The target is a bacterial 4Fe-4S dicluster domain-containing protein: MNRIEINRKWCKGCGICAAFCPKKVLGLDEETEKATVVNQDECIACYMCELRCPDLAIKVIKEGDK

The starting antibody Fv, numbered sequentially along each chain: VH: QVQLVQSGAEVKKPGASVKVSCKASGYTFTPDIIHWVRQAPGQGLEWMGYILLEGNFAKYAQNFQDRVTMTRDTSISTAYMELSRLRSDDTAVYYCARDEFIGYGWIIYYWGQGTTVTVSS VL: DIVMSQSPSSLSASVGDRVTITCKSSQSLLFSKHGKYMLAWYQQKPGKSPKLLIYWGDKRASGVPDRFSGSGSGTDFTLTISSLQPEDFATYYCQQFLSGWTFGQGTKLEIK

Structure prediction before any mutation:
Amino acid sequence: MNRIEINRKWCKGCGICAAFCPKKVLGLDEETEKATVVNQDECIACYMCELRCPDLAIKVIKEGDK
Amino acid sequence: QVQLVQSGAEVKKPGASVKVSCKASGYTFTPDIIHWVRQAPGQGLEWMGYILLEGNFAKYAQNFQDRVTMTRDTSISTAYMELSRLRSDDTAVYYCARDEFIGYGWIIYYWGQGTTVTVSS
Amino acid sequence: DIVMSQSPSSLSASVGDRVTITCKSSQSLLFSKHGKYMLAWYQQKPGKSPKLLIYWGDKRASGVPDRFSGSGSGTDFTLTISSLQPEDFATYYCQQFLSGWTFGQGTKLEIK
Repeated sequence: MNRIEINRKWCKGCGICAAFCPKKVLGLDEETEKATVVNQDECIACYMCELRCPDLAIKVIKEGDK
Repeated sequence: QVQLVQSGAEVKKPGASVKVSCKASGYTFTPDIIHWVRQAPGQGLEWMGYILLEGNFAKYAQNFQDRVTMTRDTSISTAYMELSRLRSDDTAVYYCARDEFIGYGWIIYYWGQGTTVTVSS
Repeated sequence: DIVMSQSPSSLSASVGDRVTITCKSSQSLLFSKHGKYMLAWYQQKPGKSPKLLIYWGDKRASGVPDRFSGSGSGTDFTLTISSLQPEDFATYYCQQFLSGWTFGQGTKLEIK
């Protein structure tokens, strides 16, 4: 299973990662307004969220990688 | 059948502002990101920034940061680009554009028809 | 900021010719996660909006004739038209999308 790790200390809640996710794996938490994983099973490891995050708060881990 | 339909041509004087609209239709999936790209007469394409239609976030190219504002109205699927303190070298065709997800990446693919803005005294 | 340079700025060629347009970036466009280059080519005919031809450096977009091909690696990229047709009169732009979005200045292709 592909995974997404979010550093919530660095994330400032811009919403860019959700916007660049073609599978709606990411969203903004209603209370903290920071990035959160809502559909991890749908991640296709395209890395677009990691690439575009201005806060460097997102890491994508492809199935089979460490 | 994604379509981006822009507002009509504008003639402005130096110092004024212009606001160009871009109505999006025919989408089957999100997220919805609208880029703005301009092209001065006889010149190349220049990226100005993008806006999230589902969110309220915009990113501007450095050289437009102090003069451009991008907004949206999600109820009518419309993005707006406003450029203030116009000068003659802002005369250009202004395009809105949208990515398509192809080959595991977002690639600018859909373009509006362009809006000609002429700035002259 | 990644600077994109195209050459030539313009060229004239005859129907049936092989045409080569080059594009150079100020830094590598490799996206290491995919092993692919974040480089696209667009065609723009006079009075029309740009049209995507090539993405990932060498992948042809849907509906693009197979006479168009992209190649290159690192910082050096090439668009080739193997047998020029009259409808290929246009300006061609390369574009990087690794760090921001930056277009080359364009190459105007005129058909003799």

All structures and binding outcomes here are computed, not measured.

Problem: Is complex formation favoured or disfavoured by combining heavy p.Pro31Ser, heavy p.Tyr104Leu and light p.Asp58Ser?

Solution: Strongly disfavoured, by prediction, so the starting design remains the parent sequence. Originally, heavy Pro31 rests on target Ala19 and heavy Tyr104 covers target Ile44 and Cys46, while light Asp58 has no consistent partner. The variant cannot be placed reliably on the target. Lost nonpolar packing is plausible, but no single mutation can be blamed.

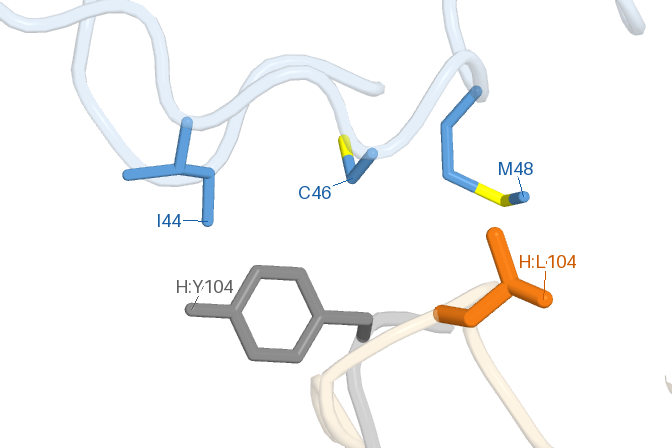
Heavy p.Tyr104Leu overlaid on the parent pose, with the old side chain gray, the new one orange, and target Ile44, Cys46 and Met48 blue. Throughout, dashed lines are the polar contacts of just the one model drawn; the text counts only contacts that most of the models share.

Problem: How does heavy p.Phe101Leu affect affinity for the target?

Solution: Predicted affinity decreases. In CDR-H3, phenylalanine spans target Pro22, Ile44 and Cys46, whereas leucine reaches only Pro22. Heavy Trp106 also loses target Met48, and light His34 loses its hydrogen bond to the target backbone. Being hydrophobic is apparently insufficient without the ring's breadth.

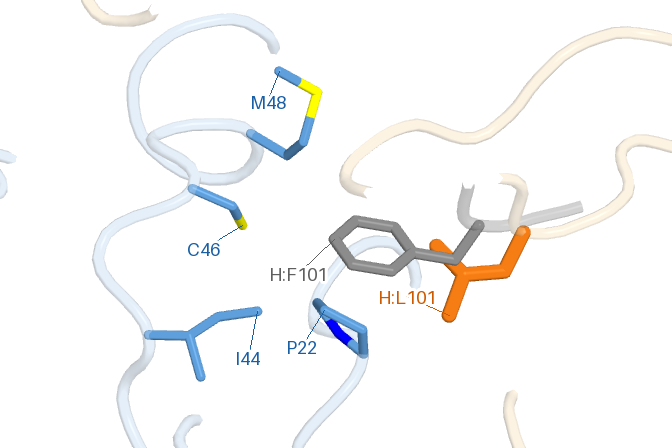
Heavy p.Phe101Leu beside target Pro22, Ile44, Cys46 and Met48.

Problem: Would the heavy p.Asp99Arg variant bind more weakly than the parent sequence, or more strongly?

Solution: Much more weakly, the prediction says. The aspartate only grazes target Phe20, yet arginine leaves no dependable binding arrangement. That slight contact does not explain the loss; a longer, oppositely charged side chain might disturb CDR-H3 or repel target Arg52.

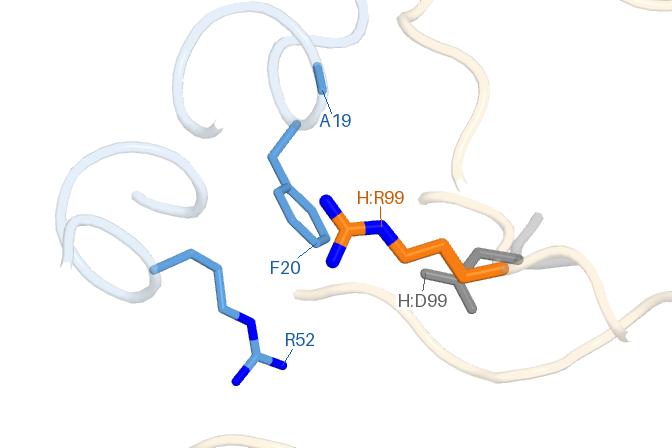
Heavy p.Asp99Arg overlaid on the parent pose, with target Ala19, Phe20 and Arg52.

Problem: Does light p.Gly100Tyr favour or disfavour complex formation?

Solution: It heavily disfavours the modelled complex. This CDR-L3 glycine just brushes target Arg52, and with tyrosine the antibody's placement becomes uncertain. There may be no room for a ring, or the loop may need glycine's backbone freedom.

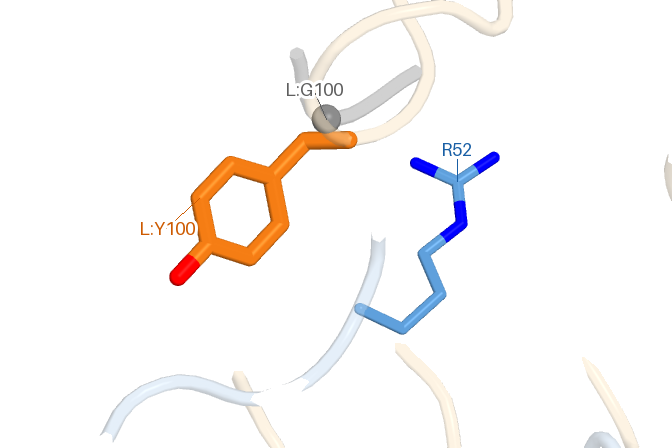
Light p.Gly100Tyr overlaid on the parent pose, near target Arg52.

Problem: What does light p.His34Tyr do to affinity?

Solution: Computed affinity falls sharply. The CDR-L1 histidine lies against target Cys46 and hydrogen-bonds to its backbone. The larger tyrosine may fit awkwardly here, but the variant yields no trustworthy structure in which to check.

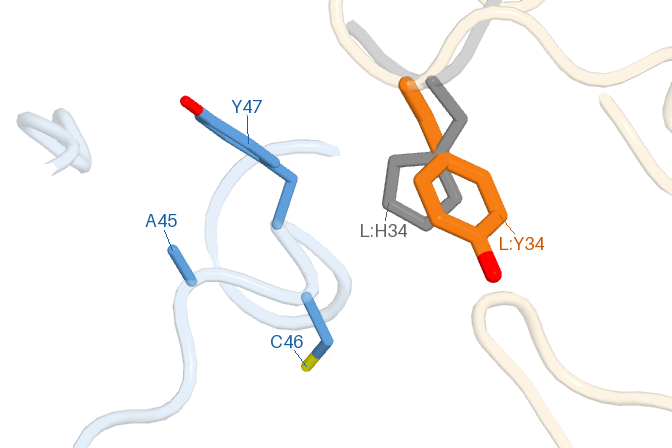
Light p.His34Tyr overlaid on the parent pose, with target Ala45, Cys46 and Tyr47.

Problem: Would heavy p.Ile33Val make binding weaker or stronger?

Solution: Stronger, as modelled, and this variant becomes the parent sequence. Isoleucine in CDR-H1 touches Ala19 and Phe20 on a target helix; valine, one carbon smaller, keeps only Phe20. The contacts alone do not explain the gain, though a trimmer side chain may let the helix settle more comfortably.

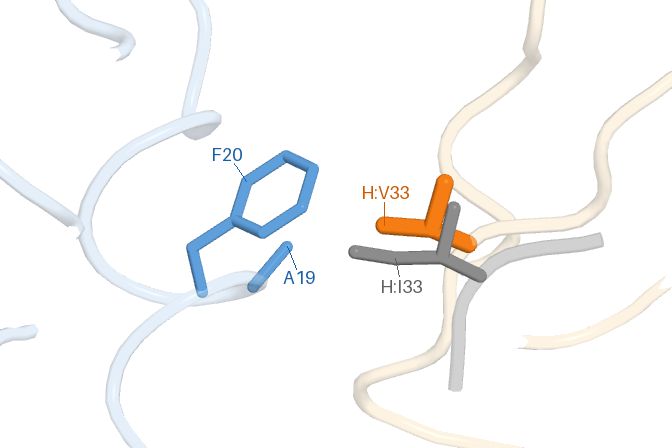
Heavy p.Ile33Val beside target Ala19 and Phe20.

Problem: Is complex formation favoured or disfavoured by p.Lys33Ile, p.His34Tyr and p.Trp101Gln together in the light chain?

Solution: Disfavoured in the prediction, so none is kept. Light Ile33 still touches target Tyr47 but cannot make lysine's salt bridge to Glu50. Light Tyr34 stays against target Cys46, its hydrogen bond moving to the Ala45 backbone. Light Gln101 hardly reaches target Arg52, where tryptophan met both Arg52 and Phe20.

Elsewhere, heavy Tyr104 loses target Ile44, light Met38 loses target Leu51, and light Phe97 loses its backbone hydrogen bond to target Arg52. Why Tyr34 allows a defined pose here, but not in the earlier variant, is unclear.

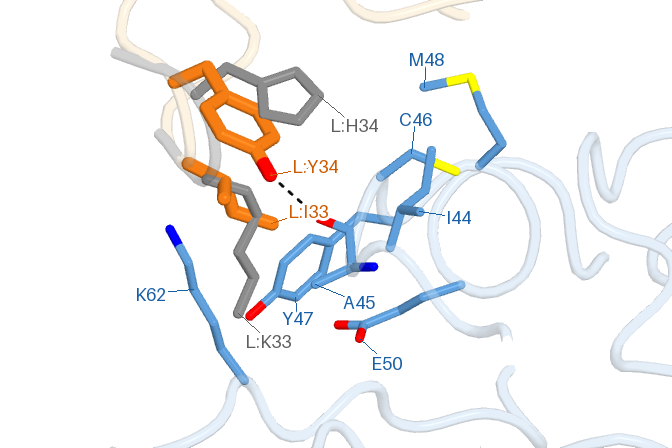
Light p.His34Tyr and p.Lys33Ile with target residues including Ala45, Cys46, Tyr47 and Glu50.

Problem: What is the effect of heavy p.Phe101Thr on affinity?

Solution: Predicted affinity drops steeply. Small, polar threonine leaves the target's Pro22, Ile44 and Cys46 patch and meets Arg52 as the antibody shifts. Heavy Asp99 gains a salt bridge to that arginine, but heavy Tyr50 loses target Phe20, heavy Leu52 loses target Ala19, and heavy Trp106 loses its hydrogen bond to the Phe20 backbone. Together with the leucine variant, this suggests that the ring anchors the surrounding interface.

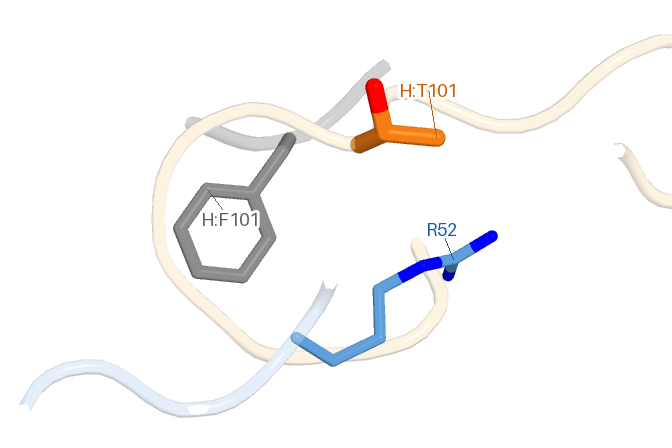
Heavy p.Phe101Thr near target Arg52, with the parent overlaid on the variant's pose.

Problem: Would the light p.Trp101Tyr variant bind more weakly or more strongly?

Solution: Probably neither; predicted binding is roughly equal, and tryptophan stays. Tyrosine exchanges packing against target Phe20 and Arg52 for a hydrogen bond to Arg52, which may be an even trade.

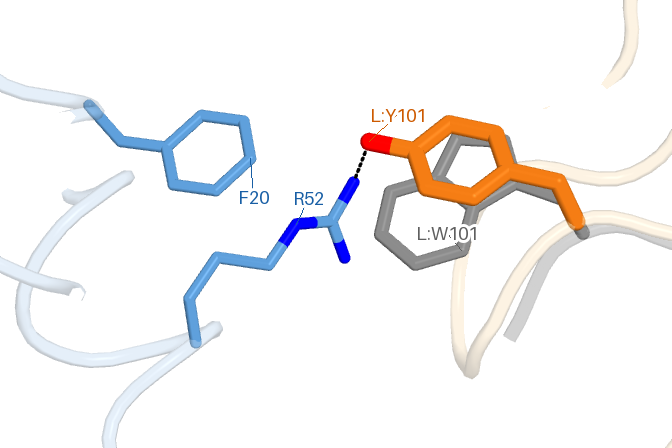
Light p.Trp101Tyr beside target Phe20 and Arg52.

Problem: Do heavy p.Phe57Ser, heavy p.Tyr104Met and light p.His34Met together favour or disfavour complex formation?

Solution: They favour it in the model, and all three join the parent sequence. In CDR-H2, heavy Ser57 replaces phenylalanine's packing against target Cys14 and Ile16 with a hydrogen bond to the Cys14 backbone, a natural role for a small hydroxyl beside a loop. Heavy Met104 preserves tyrosine's contacts with target Ile44 and Cys46. Light Met34 gives up target Cys46, hydrogen bond included, to lie against Tyr47, and methionine generally pairs well with aromatic rings.

The gain comes despite heavy Leu52 losing target Gly15, light Phe31 losing target Met48, and light Met38 losing target Leu51. Which mutation drives it is unresolved.

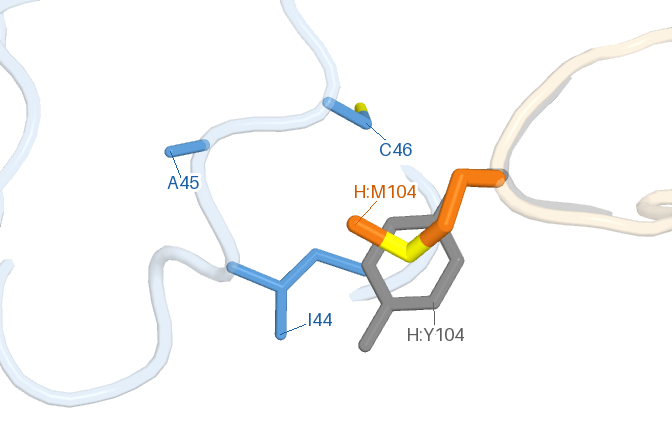
Heavy p.Tyr104Met beside target Ile44, Ala45 and Cys46.

Problem: How does light p.Ser99Gln affect affinity?

Solution: There is no discernible effect on computed affinity, and serine is retained. Neither side chain engages the target consistently, so this CDR-L3 position seems to accept one polar residue in place of another.

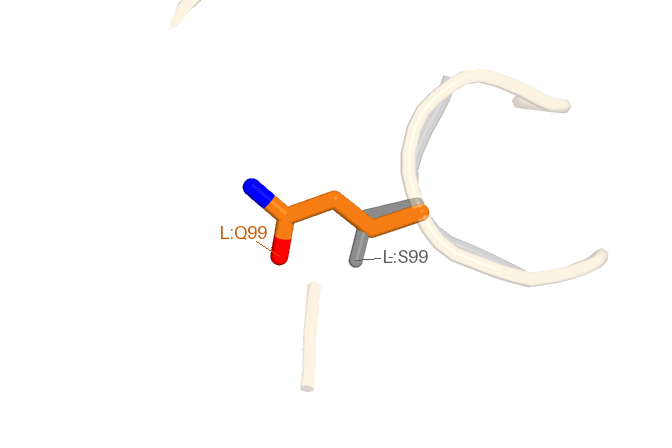
Light p.Ser99Gln, with no target residue near enough to draw.

Problem: Would heavy p.Leu52His weaken or strengthen binding relative to the parent sequence?

Solution: It is expected to weaken it. Histidine keeps leucine's contacts with target Ile16 and Ala19 and even adds Gly15. Touching more residues need not help: a polar ring probably suits this nonpolar surface less well, since burying it has a cost unless it finds hydrogen-bond partners.

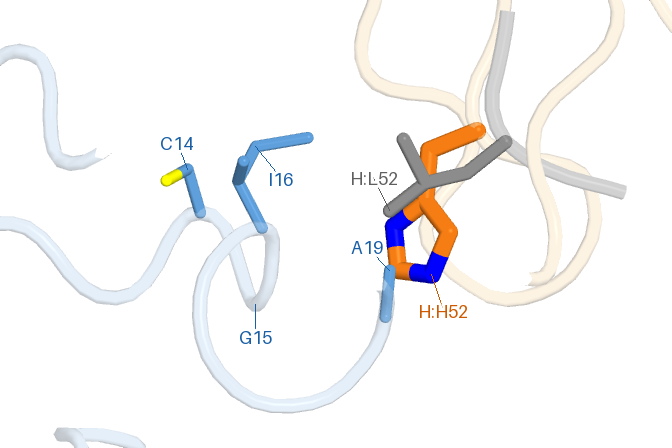
Heavy p.Leu52His beside target Cys14, Gly15, Ile16 and Ala19.

Problem: Is complex formation favoured or disfavoured by heavy p.Met104Trp with light p.Lys33Tyr and light p.Leu98Ile?

Solution: Greatly disfavoured, by prediction. In the parent sequence, heavy Met104 covers target Ile44 and Cys46, light Lys33 meets target Tyr47 and Glu50, and the light Leu98 backbone hydrogen-bonds to target Arg52. No convincing pose emerges for the variant. Extra bulk and the missing positive charge are both suspects, but their effects cannot be separated.

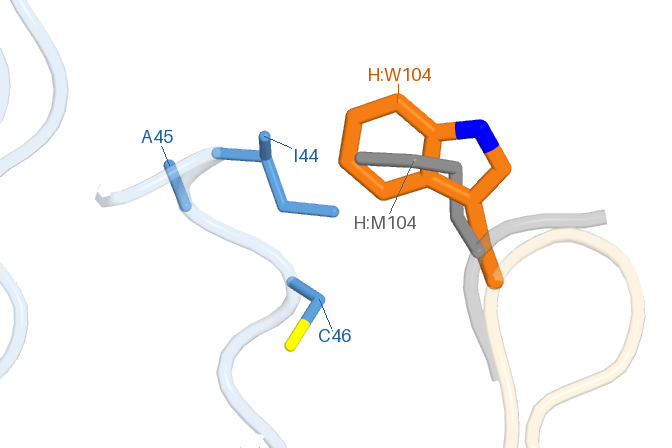
Heavy p.Met104Trp with target Ile44, Ala45 and Cys46.

Problem: What happens to affinity with light p.Lys33Phe alone?

Solution: Modelled affinity decreases greatly. Lysine lays its hydrocarbon stem against target Tyr47 and pairs its charged tip with Glu50. Phenylalanine could offer only the packing, and the variant has no reliable placement. Every variant replacing this lysine fares worse, which points to the salt bridge as important.

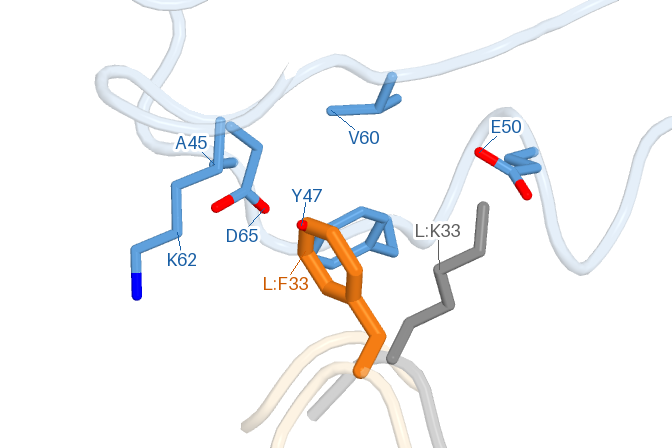
Light p.Lys33Phe overlaid on the parent pose, with target residues including Tyr47 and Glu50.

Problem: Would the light p.Trp101Ala variant bind more weakly or more strongly?

Solution: More weakly, according to the prediction. Tryptophan now leans on target Arg52, while alanine makes no lasting contact. Heavy Leu52 regains target Gly15 and light Met38 regains target Leu51, apparently without making up the difference. Since tyrosine is tolerated in an earlier variant, a substantial contact with the arginine may be what counts.

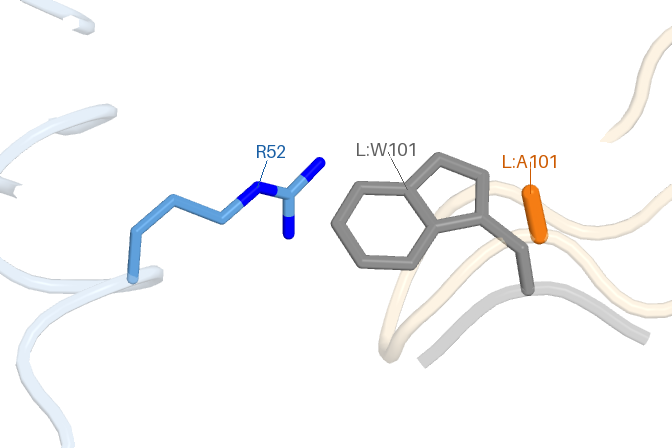
Light p.Trp101Ala near target Arg52.

Problem: Does heavy p.Met104Leu favour or disfavour complex formation?

Solution: It strongly disfavours the computed complex, so methionine stays. Methionine sits against target Ile44 and Cys46, whereas leucine merely skims them and Met48. The two are similarly hydrophobic, but shorter, branched leucine seems to lack the reach that both methionine and tyrosine provide.

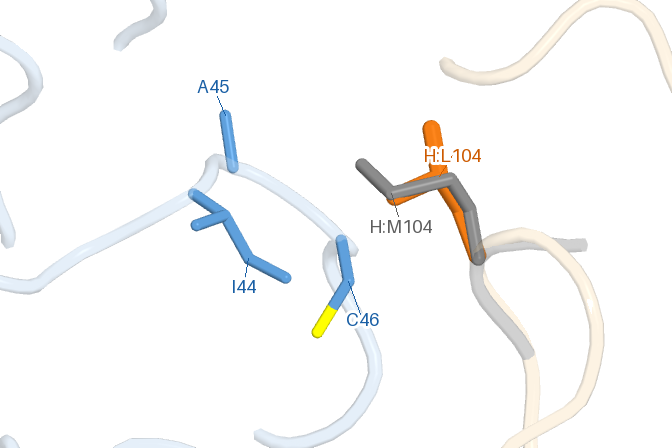
Heavy p.Met104Leu beside target Ile44, Ala45 and Cys46.

The best design overall carries heavy p.Ile33Val, p.Phe57Ser and p.Tyr104Met, plus light p.His34Met. It has a confidently modelled interface and is predicted to bind far better than the starting design: VH: QVQLVQSGAEVKKPGASVKVSCKASGYTFTPDVIHWVRQAPGQGLEWMGYILLEGNSAKYAQNFQDRVTMTRDTSISTAYMELSRLRSDDTAVYYCARDEFIGMGWIIYYWGQGTTVTVSS VL: DIVMSQSPSSLSASVGDRVTITCKSSQSLLFSKMGKYMLAWYQQKPGKSPKLLIYWGDKRASGVPDRFSGSGSGTDFTLTISSLQPEDFATYYCQQFLSGWTFGQGTKLEIK

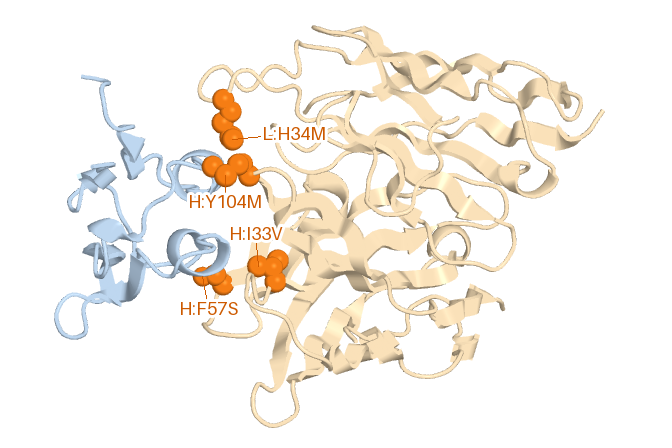
The whole final complex, with the target pale blue, the binder pale orange and side chains that differ from the start as orange spheres.

For this target, the predictions favour close nonpolar coverage by CDR-H3. Heavy Phe101 spreads an aromatic ring over target Pro22, Ile44 and Cys46, and heavy Met104 supplies a long side chain for the latter two. Heavy Trp106, never varied, contacts target Phe20, Pro22 and Met48 and hydrogen-bonds to the Phe20 backbone. Along the target helix bearing Ile16, Ala19 and Phe20, the preference is for aliphatic heavy Leu52 and compact heavy Val33.

On the light chain, they favour positively charged Lys33 opposite target Glu50, and tryptophan or tyrosine at position 101 beside target Arg52, which the backbones of light Phe97 and Leu98 also hold. Heavy Ser57 and light Met34 are supported only as a package with heavy Met104.

The changes to avoid, by these predictions, are shrinking heavy Phe101, removing the ring of light Trp101 or the charge of light Lys33, and introducing leucine at heavy 104, histidine at heavy 52, arginine at heavy 99, or tyrosine at light 34 or 100.